Delta-buthitoxin-Hj1a is a venom toxin from the scorpion Hottentotta judaicus. The site considered here spans a helix, nearby strands and adjoining loops, and it mixes charged and aromatic side chains.

Target sequence: EEVRDAYIAQPHNCVYHCFRDSYCNDLCIKHGAESGECKWFTSSGNACWCVKLPKSEPIKVPGKCH

The binder is an antibody Fv with this starting sequence: VH: QVQLVQSGGGVVQPGRSLKLSCLASGYTFSDFKHNWVKQRPGRGLEWIGRINVYTGRLHYNQDFKDRFTISRDKSKNTLYLQMNSLRPEDTAVYYCARRVNGGLADWGQGTLVTVSS VL: DIQMTQSPSTLSASVGDRVTITCKASENINDALSWYQQKPGKAPKLLIYGASNLQTGVPSRFSGSGSGTDFTLTISSLQPDDFATYYCGQFYSDIGTFGQGTKVEVK

Co-folded model of the target and the binder:
Amino acid sequence: EEVRDAYIAQPHNCVYHCFRDSYCNDLCIKHGAESGECKWFTSSGNACWCVKLPKSEPIKVPGKCH
Amino acid sequence: QVQLVQSGGGVVQPGRSLKLSCLASGYTFSDFKHNWVKQRPGRGLEWIGRINVYTGRLHYNQDFKDRFTISRDKSKNTLYLQMNSLRPEDTAVYYCARRVNGGLADWGQGTLVTVSS
Amino acid sequence: DIQMTQSPSTLSASVGDRVTITCKASENINDALSWYQQKPGKAPKLLIYGASNLQTGVPSRFSGSGSGTDFTLTISSLQPDDFATYYCGQFYSDIGTFGQGTKVEVK
Repeated sequence: EEVRDAYIAQPHNCVYHCFRDSYCNDLCIKHGAESGECKWFTSSGNACWCVKLPKSEPIKVPGKCH
Repeated sequence: QVQLVQSGGGVVQPGRSLKLSCLASGYTFSDFKHNWVKQRPGRGLEWIGRINVYTGRLHYNQDFKDRFTISRDKSKNTLYLQMNSLRPEDTAVYYCARRVNGGLADWGQGTLVTVSS
Repeated sequence: DIQMTQSPSTLSASVGDRVTITCKASENINDALSWYQQKPGKAPKLLIYGASNLQTGVPSRFSGSGSGTDFTLTISSLQPDDFATYYCGQFYSDIGTFGQGTKVEVK
């Protein structure tokens, strides 16, 4: 029920890199978000951004991907 | 080859409406966000708005929100700009552009709209 | 809305000069800044994305740097083809914005 917008994370604080909005939207919905998009992240490229992602799902936090 | 081919411009009287088209080819249209950009003669670039073609989600520059509508037809690979209640200050070249890697990587050739009484 | 302020508005230079154009964002945009070149009668052309990444087909004399709010476009040795107007832009936020432009003209 509690949700927030964020870059959804894989294990070890890693984002899902992407190129296509369709990939991220499908991924975010699979994880319970309202929608998703492939959004510029950093010089390392784009990452999937989820809209209204459940707080039970891990998100990218400051720090390195391990 | 990525291409954006624009059409639908012309000379119209104030108060009239016009619908601009932007035909996309060479990539999967629904996988990317697309933008409209205005440039008045001798002036800088002005962002009008963006659509996520896959979801239909829209964002607008507040200056255009009340009179301009962005839409698309996924089956025709076409982006649209509906312009209503046109004014002389709407006289400009209008560009469509595809967003890739956070930038506007691919641009149409531009469509001139002239609003003259 | 994030305001993008370019400096200078106009720049006079000669072939061979090192040209530096700056862009300042009114709030932090990390590295989500892009640079565009436009010649009269033509559509803008993307030069740099993500502050420092050179778009395919753009000559290596173009480079970009910066993060946060302060960004720079550099042309290491100006060529005749480089006289044009340059814009910065950000499209990371919900409302995209361009800088006002910098015209690079013959000295």

Binder residues are labeled HC (heavy chain) or LC (light chain) and numbered sequentially along each chain, not by an antibody convention. Unlabeled residues belong to the toxin. All structures and effects are computed, and none has been confirmed by experiment. Each variant is compared with the parent sequence, the best design up to that point.

## Variant 1

HC T28D + HC N52K + LC Y92W is predicted to boost binding and becomes the parent sequence. HC T28 in CDR-H1 only grazes R20, whereas aspartate forms a salt bridge with it. In CDR-H2, lysine likewise turns a faint contact with E37 into a salt bridge. LC W92 in CDR-L3 lightly touches Y7 and W40 as well as K39. Charge pairing plausibly helps, but the replacements cannot be credited separately.

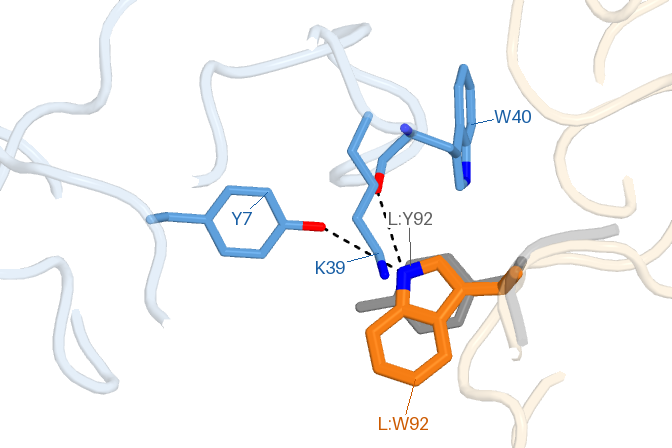
LC Y92W beside Y7, K39 and W40, with the old side chain gray, the new one orange and toxin residues blue. The close-ups each come from a single predicted structure, whose polar contacts are dashed; some don't hold up in repeat predictions, and the text doesn't count them.

## Variant 2

HC N101R is computed to be unfavorable. Both side chains at this CDR-H3 position rest against W40, but arginine gives up the hydrogen bond to N46. LC D31 also loses a hydrogen bond to S43. In this background, those losses may outweigh the closer packing of LC W92.

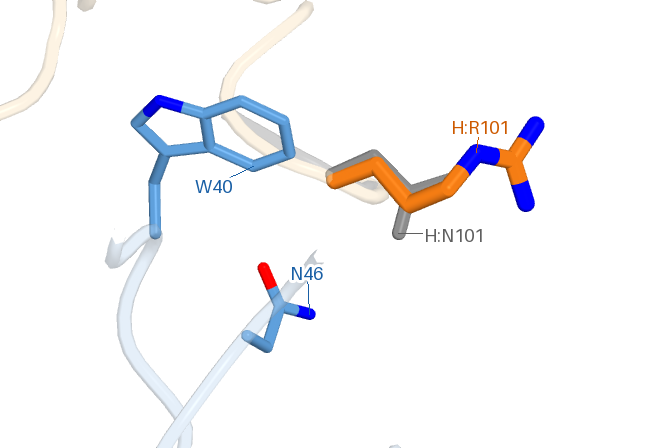
HC N101R with W40 and N46.

## Variant 3

With HC D31F + LC Y49W + LC G50A, predicted affinity decreases sharply. No reliable pose emerges, so only the parent contacts offer clues. HC D31 in CDR-H1 pairs with R20 and hydrogen-bonds to S22, which a phenylalanine side chain cannot do. The LC replacements add bulk near W40 and may also contribute.

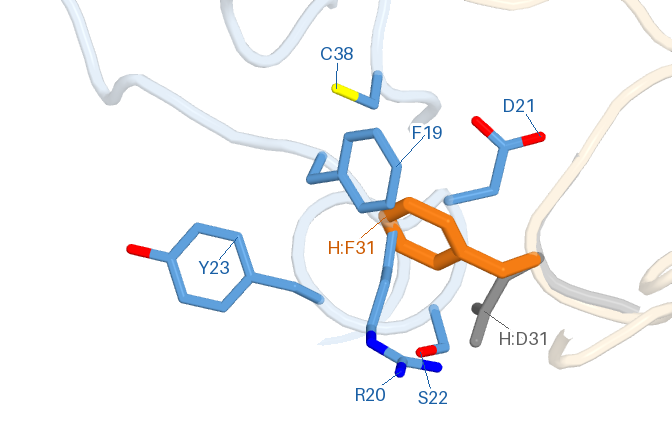
HC D31F laid onto the parent pose, with F19, R20, D21, S22, Y23 and C38.

## Variant 4

HC V100P is predicted to be neutral and is not kept. Proline preserves this CDR-H3 residue's nonpolar contact with F19, and its backbone gains a hydrogen bond to N46. LC W92 settles against W40 while HC N101 loses its packing there, so the changes may cancel.

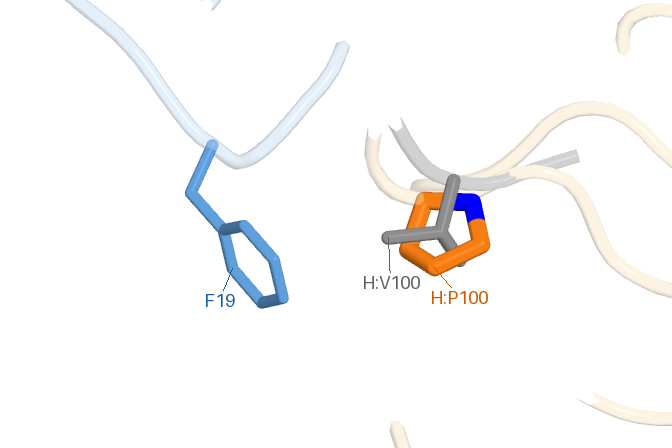
HC V100P with F19.

## Variant 5

HC D31W + HC F32H + LC G50W is predicted to diminish binding greatly. The model cannot place the antibody with confidence. The charge facing R20 is removed, the phenylalanine against F19 becomes a more polar ring, and a large side chain replaces a CDR-L2 glycine near W40. Any of these could be responsible.

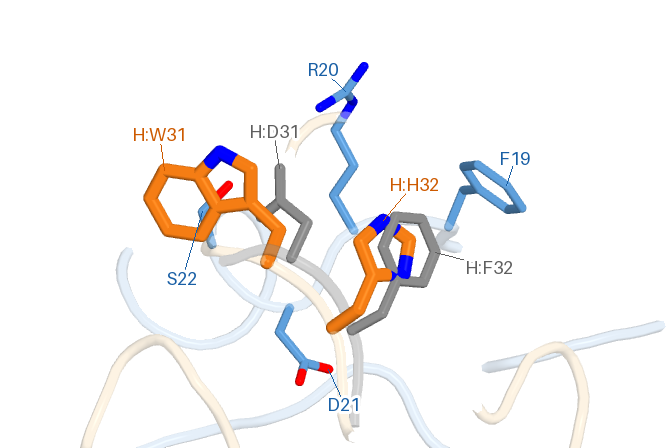
HC D31W + HC F32H laid onto the parent pose, with F19, R20, D21 and S22.

## Variant 6

For HC N101R + LC D31S + LC W92Y, computed binding goes down steeply. The pose is uncertain. In the parent sequence, LC D31 in CDR-L1 hydrogen-bonds to W40 and S43, and serine may be too short to do the same. However, HC N101R is already unfavorable alone in this background.

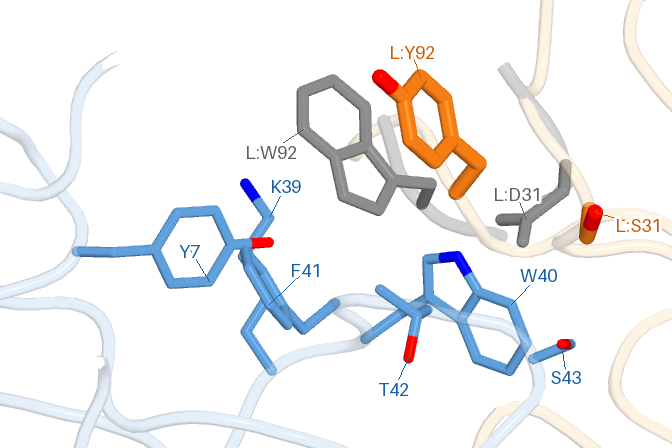
LC D31S + LC W92Y with Y7, K39, W40, F41, T42 and S43.

## Variant 7

HC D31R + HC K52Y + LC W92Q is predicted to be strongly deleterious. There is no dependable pose. Arginine would put a positive charge beside R20, tyrosine cannot keep the salt bridge to E37, and glutamine removes the ring near W40. Charge repulsion is a reasonable but unproven explanation.

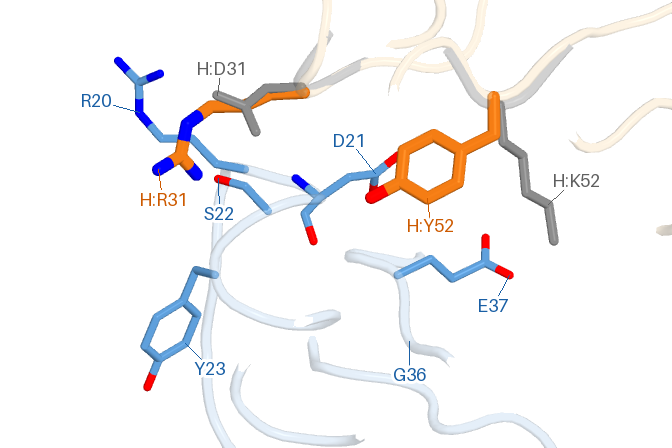
HC D31R + HC K52Y laid onto the parent pose, with R20, D21, S22, Y23, G36 and E37.

## Variant 8

HC G102A + LC A32N + LC Y49V is computed to be highly unfavorable. All three positions border W40 in the parent sequence, and the variant has no trustworthy pose. Valine removes the framework ring that lies against the tryptophan, while asparagine adds polar bulk in CDR-L1. Either could disturb the seating of W40.

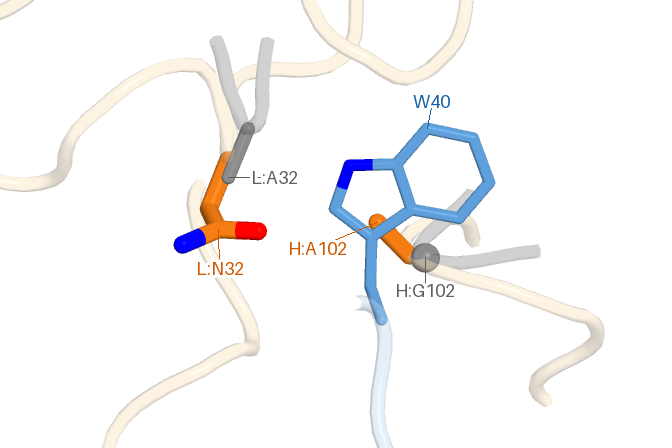
LC A32N + HC G102A with W40.

## Variant 9

With HC D28S + HC K33R + LC D31N, predicted affinity decreases markedly. The arrangement of the complex is unresolved. HC K33 in CDR-H1 normally pairs with D21 and E37 and hydrogen-bonds to the C38 backbone. Arginine keeps the charge, but its broad tip may fit poorly. The other replacements remove negative charges near R20 and S43.

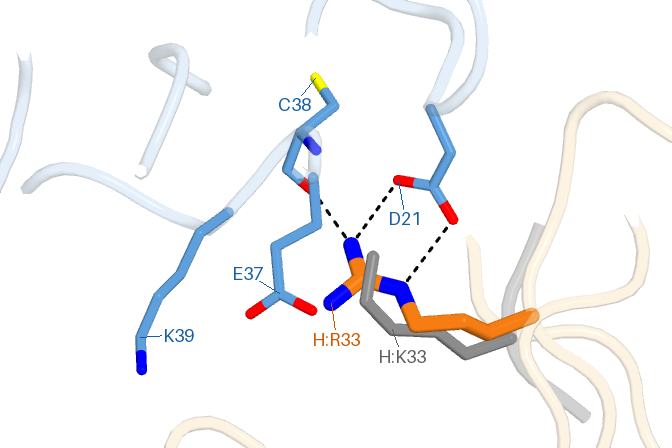
HC K33R with D21, E37, C38 and K39.

## Variant 10

HC S30E + HC K52V + HC N101R is predicted to be beneficial and becomes the parent sequence. HC V52 trades a salt bridge for packing against D21 and E37, and HC T55 gains contact with N25, although HC K33 loses its salt bridge to E37. HC E30 makes no lasting contact. HC R101 again lies against W40 without bonding to N46. Since it is unfavorable alone, its companions probably offset or alter its effect, though the contacts do not show how.

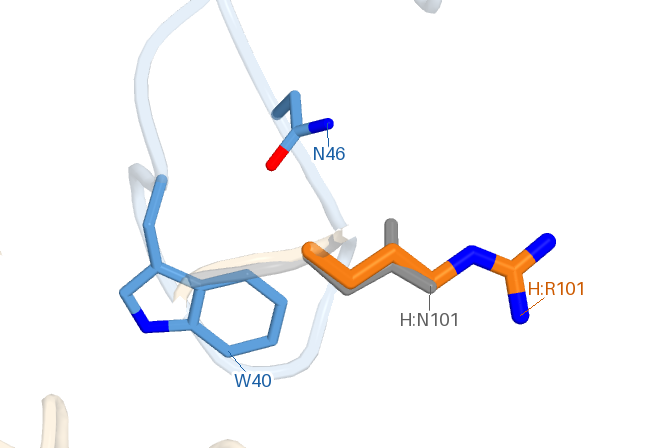
HC N101R with W40 and N46.

## Variant 11

With HC R99E, predicted affinity increases, and the replacement joins the parent sequence. Neither side chain at this CDR-H3 position touches the toxin consistently, although LC W92 gains packing against W49. The charge reversal may act through loop shape or longer-range electrostatics, but direct contacts do not explain it.

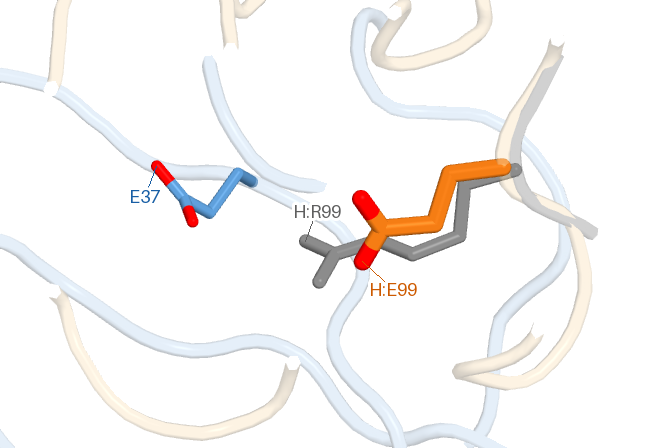
HC R99E with E37.

## Variant 12

HC K33F + LC D31V + LC W92H is predicted to diminish binding severely. No convincing pose is found. Phenylalanine cannot pair with D21, and valine cannot make the side-chain hydrogen bonds of LC D31. By now LC W92 nestles among Y7, K39, W40 and W49, a surface that the smaller histidine probably covers less well.

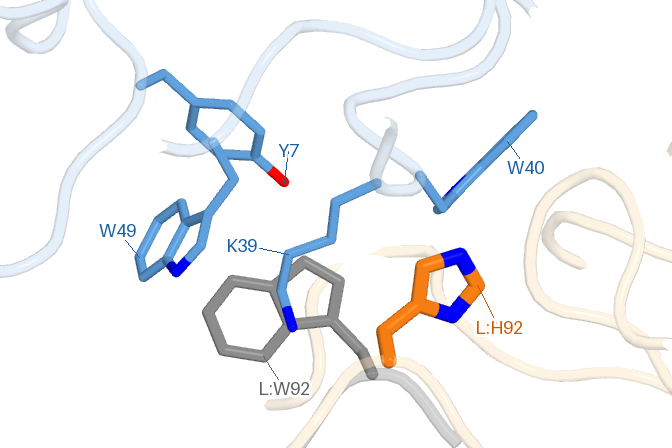
LC W92H laid onto the parent pose, with Y7, K39, W40 and W49.

## Variant 13

For HC Y54R + HC V100F + LC A32F, computed binding goes down sharply. The placement is again unreliable. The CDR-H2 tyrosine that lies along S22 and N25 in the helix becomes flexible and charged, while the new phenylalanines may crowd F19 and W40.

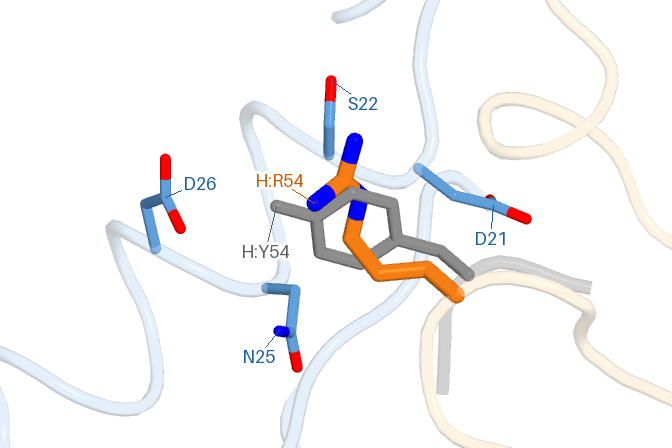
HC Y54R with D21, S22, N25 and D26.

## Variant 14

HC D28S + HC G102A + LC Y49F is predicted to be neutral, and the parent sequence stays. Serine replaces the salt bridge to R20 with a hydrogen bond, and alanine and phenylalanine both contact W40. This suggests that the ring of LC Y49 matters more than its hydroxyl. It also shifts suspicion in variants 8 and 9 away from HC G102A and HC D28S, although the background differs.

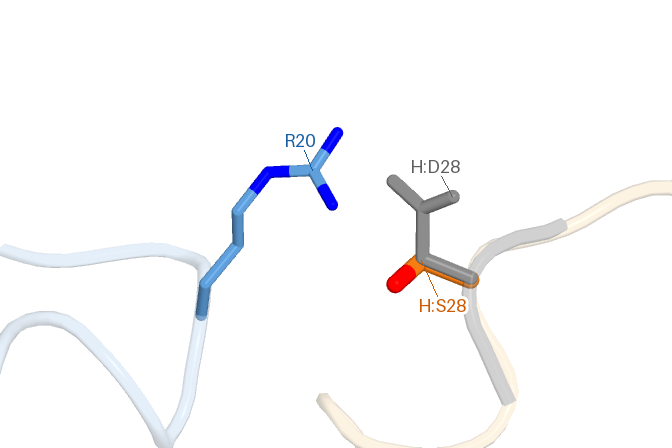
HC D28S with R20.

## Variant 15

HC D28T + HC R101N + LC W92Y leaves predicted affinity essentially unchanged and is not adopted. Threonine hydrogen-bonds to R20, and asparagine recovers the bond to N46. Tyrosine retains hydrogen bonds to Y7 and K39 but loses packing against Y7, W40 and W49. All three restore starting residues, so the accumulated gain appears sustainable with the replacements at HC 30, 52 and 99.

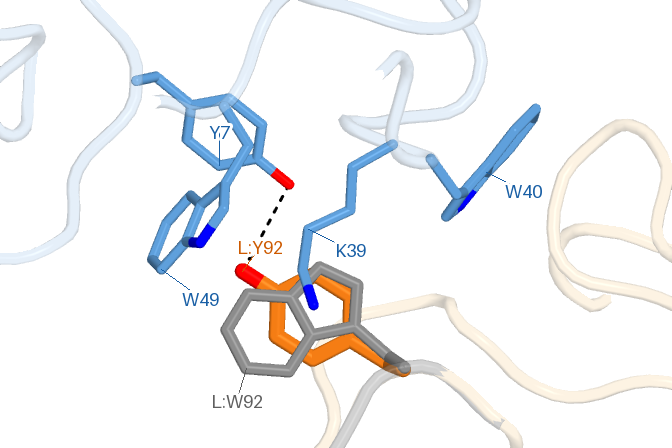
LC W92Y with Y7, K39, W40 and W49.

## Variant 16

LC D31Y + LC S52L + LC W92F is computed to be strongly unfavorable. LC Y31 touches W40 and S43 but loses the hydrogen bonds of aspartate. LC F92 keeps packing against K39 and W40 without bonding to Y7, and LC L52 in CDR-L2 makes no steady contact. HC R101 and LC Y49 also lose their packing against W40. Nonpolar contact seems a poor substitute for this polar network.

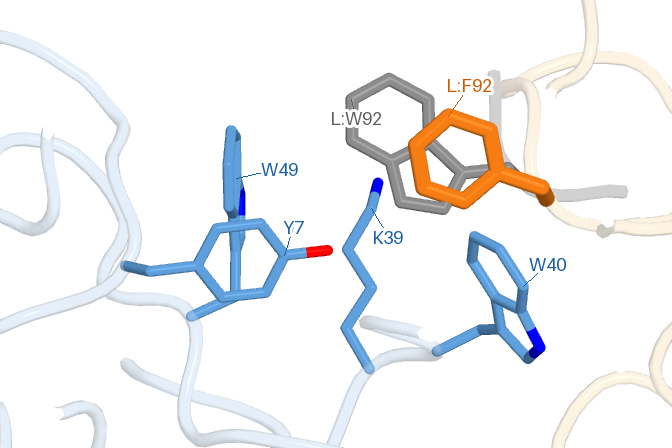
LC W92F with Y7, K39, W40 and W49.

## What the target favors

Variant 11 is the best design, with a confidently modeled interface and far better predicted binding than the start. It carries HC T28D + HC S30E + HC N52V + HC R99E + HC N101R + LC Y92W.

Final sequence: VH: QVQLVQSGGGVVQPGRSLKLSCLASGYDFEDFKHNWVKQRPGRGLEWIGRIVVYTGRLHYNQDFKDRFTISRDKSKNTLYLQMNSLRPEDTAVYYCAREVRGGLADWGQGTLVTVSS VL: DIQMTQSPSTLSASVGDRVTITCKASENINDALSWYQQKPGKAPKLLIYGASNLQTGVPSRFSGSGSGTDFTLTISSLQPDDFATYYCGQFWSDIGTFGQGTKVEVK

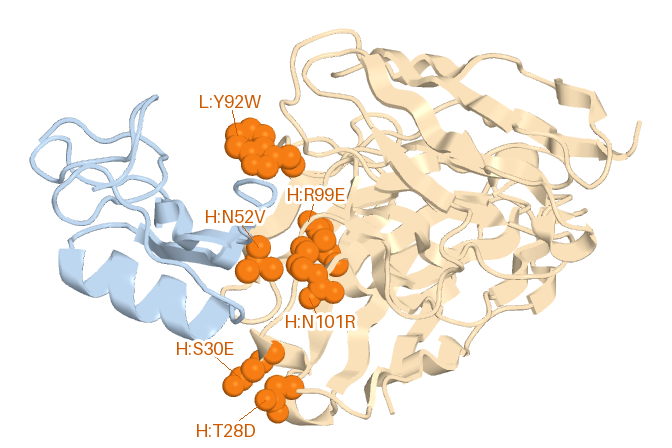
The final complex, with the toxin pale blue, the binder pale orange and side chains that differ from the start as orange spheres.

Around the helix, the predictions favor complementary charges: HC D31 against R20, HC K33 against D21 and HC R57 against E37. HC F32 covers F19, HC Y54 lies along the helix, and HC V52 supplies compact packing. HC 28 accepts a small acidic or hydroxyl side chain, and glutamate is preferred to arginine at HC 99.

Around W40, they favor the hydrogen bonds of LC D31, an aromatic ring at LC 49, and a ring that can also hydrogen-bond, tryptophan or tyrosine, at LC 92. HC 101 accepts asparagine or arginine, depending on the background.

The predictions argue against replacing HC D31, HC K33 or LC D31, and against adding large side chains at LC 32 or LC 50. Every such variant fares much worse, but each carries other replacements, so these cautions rest on combinations rather than isolated effects.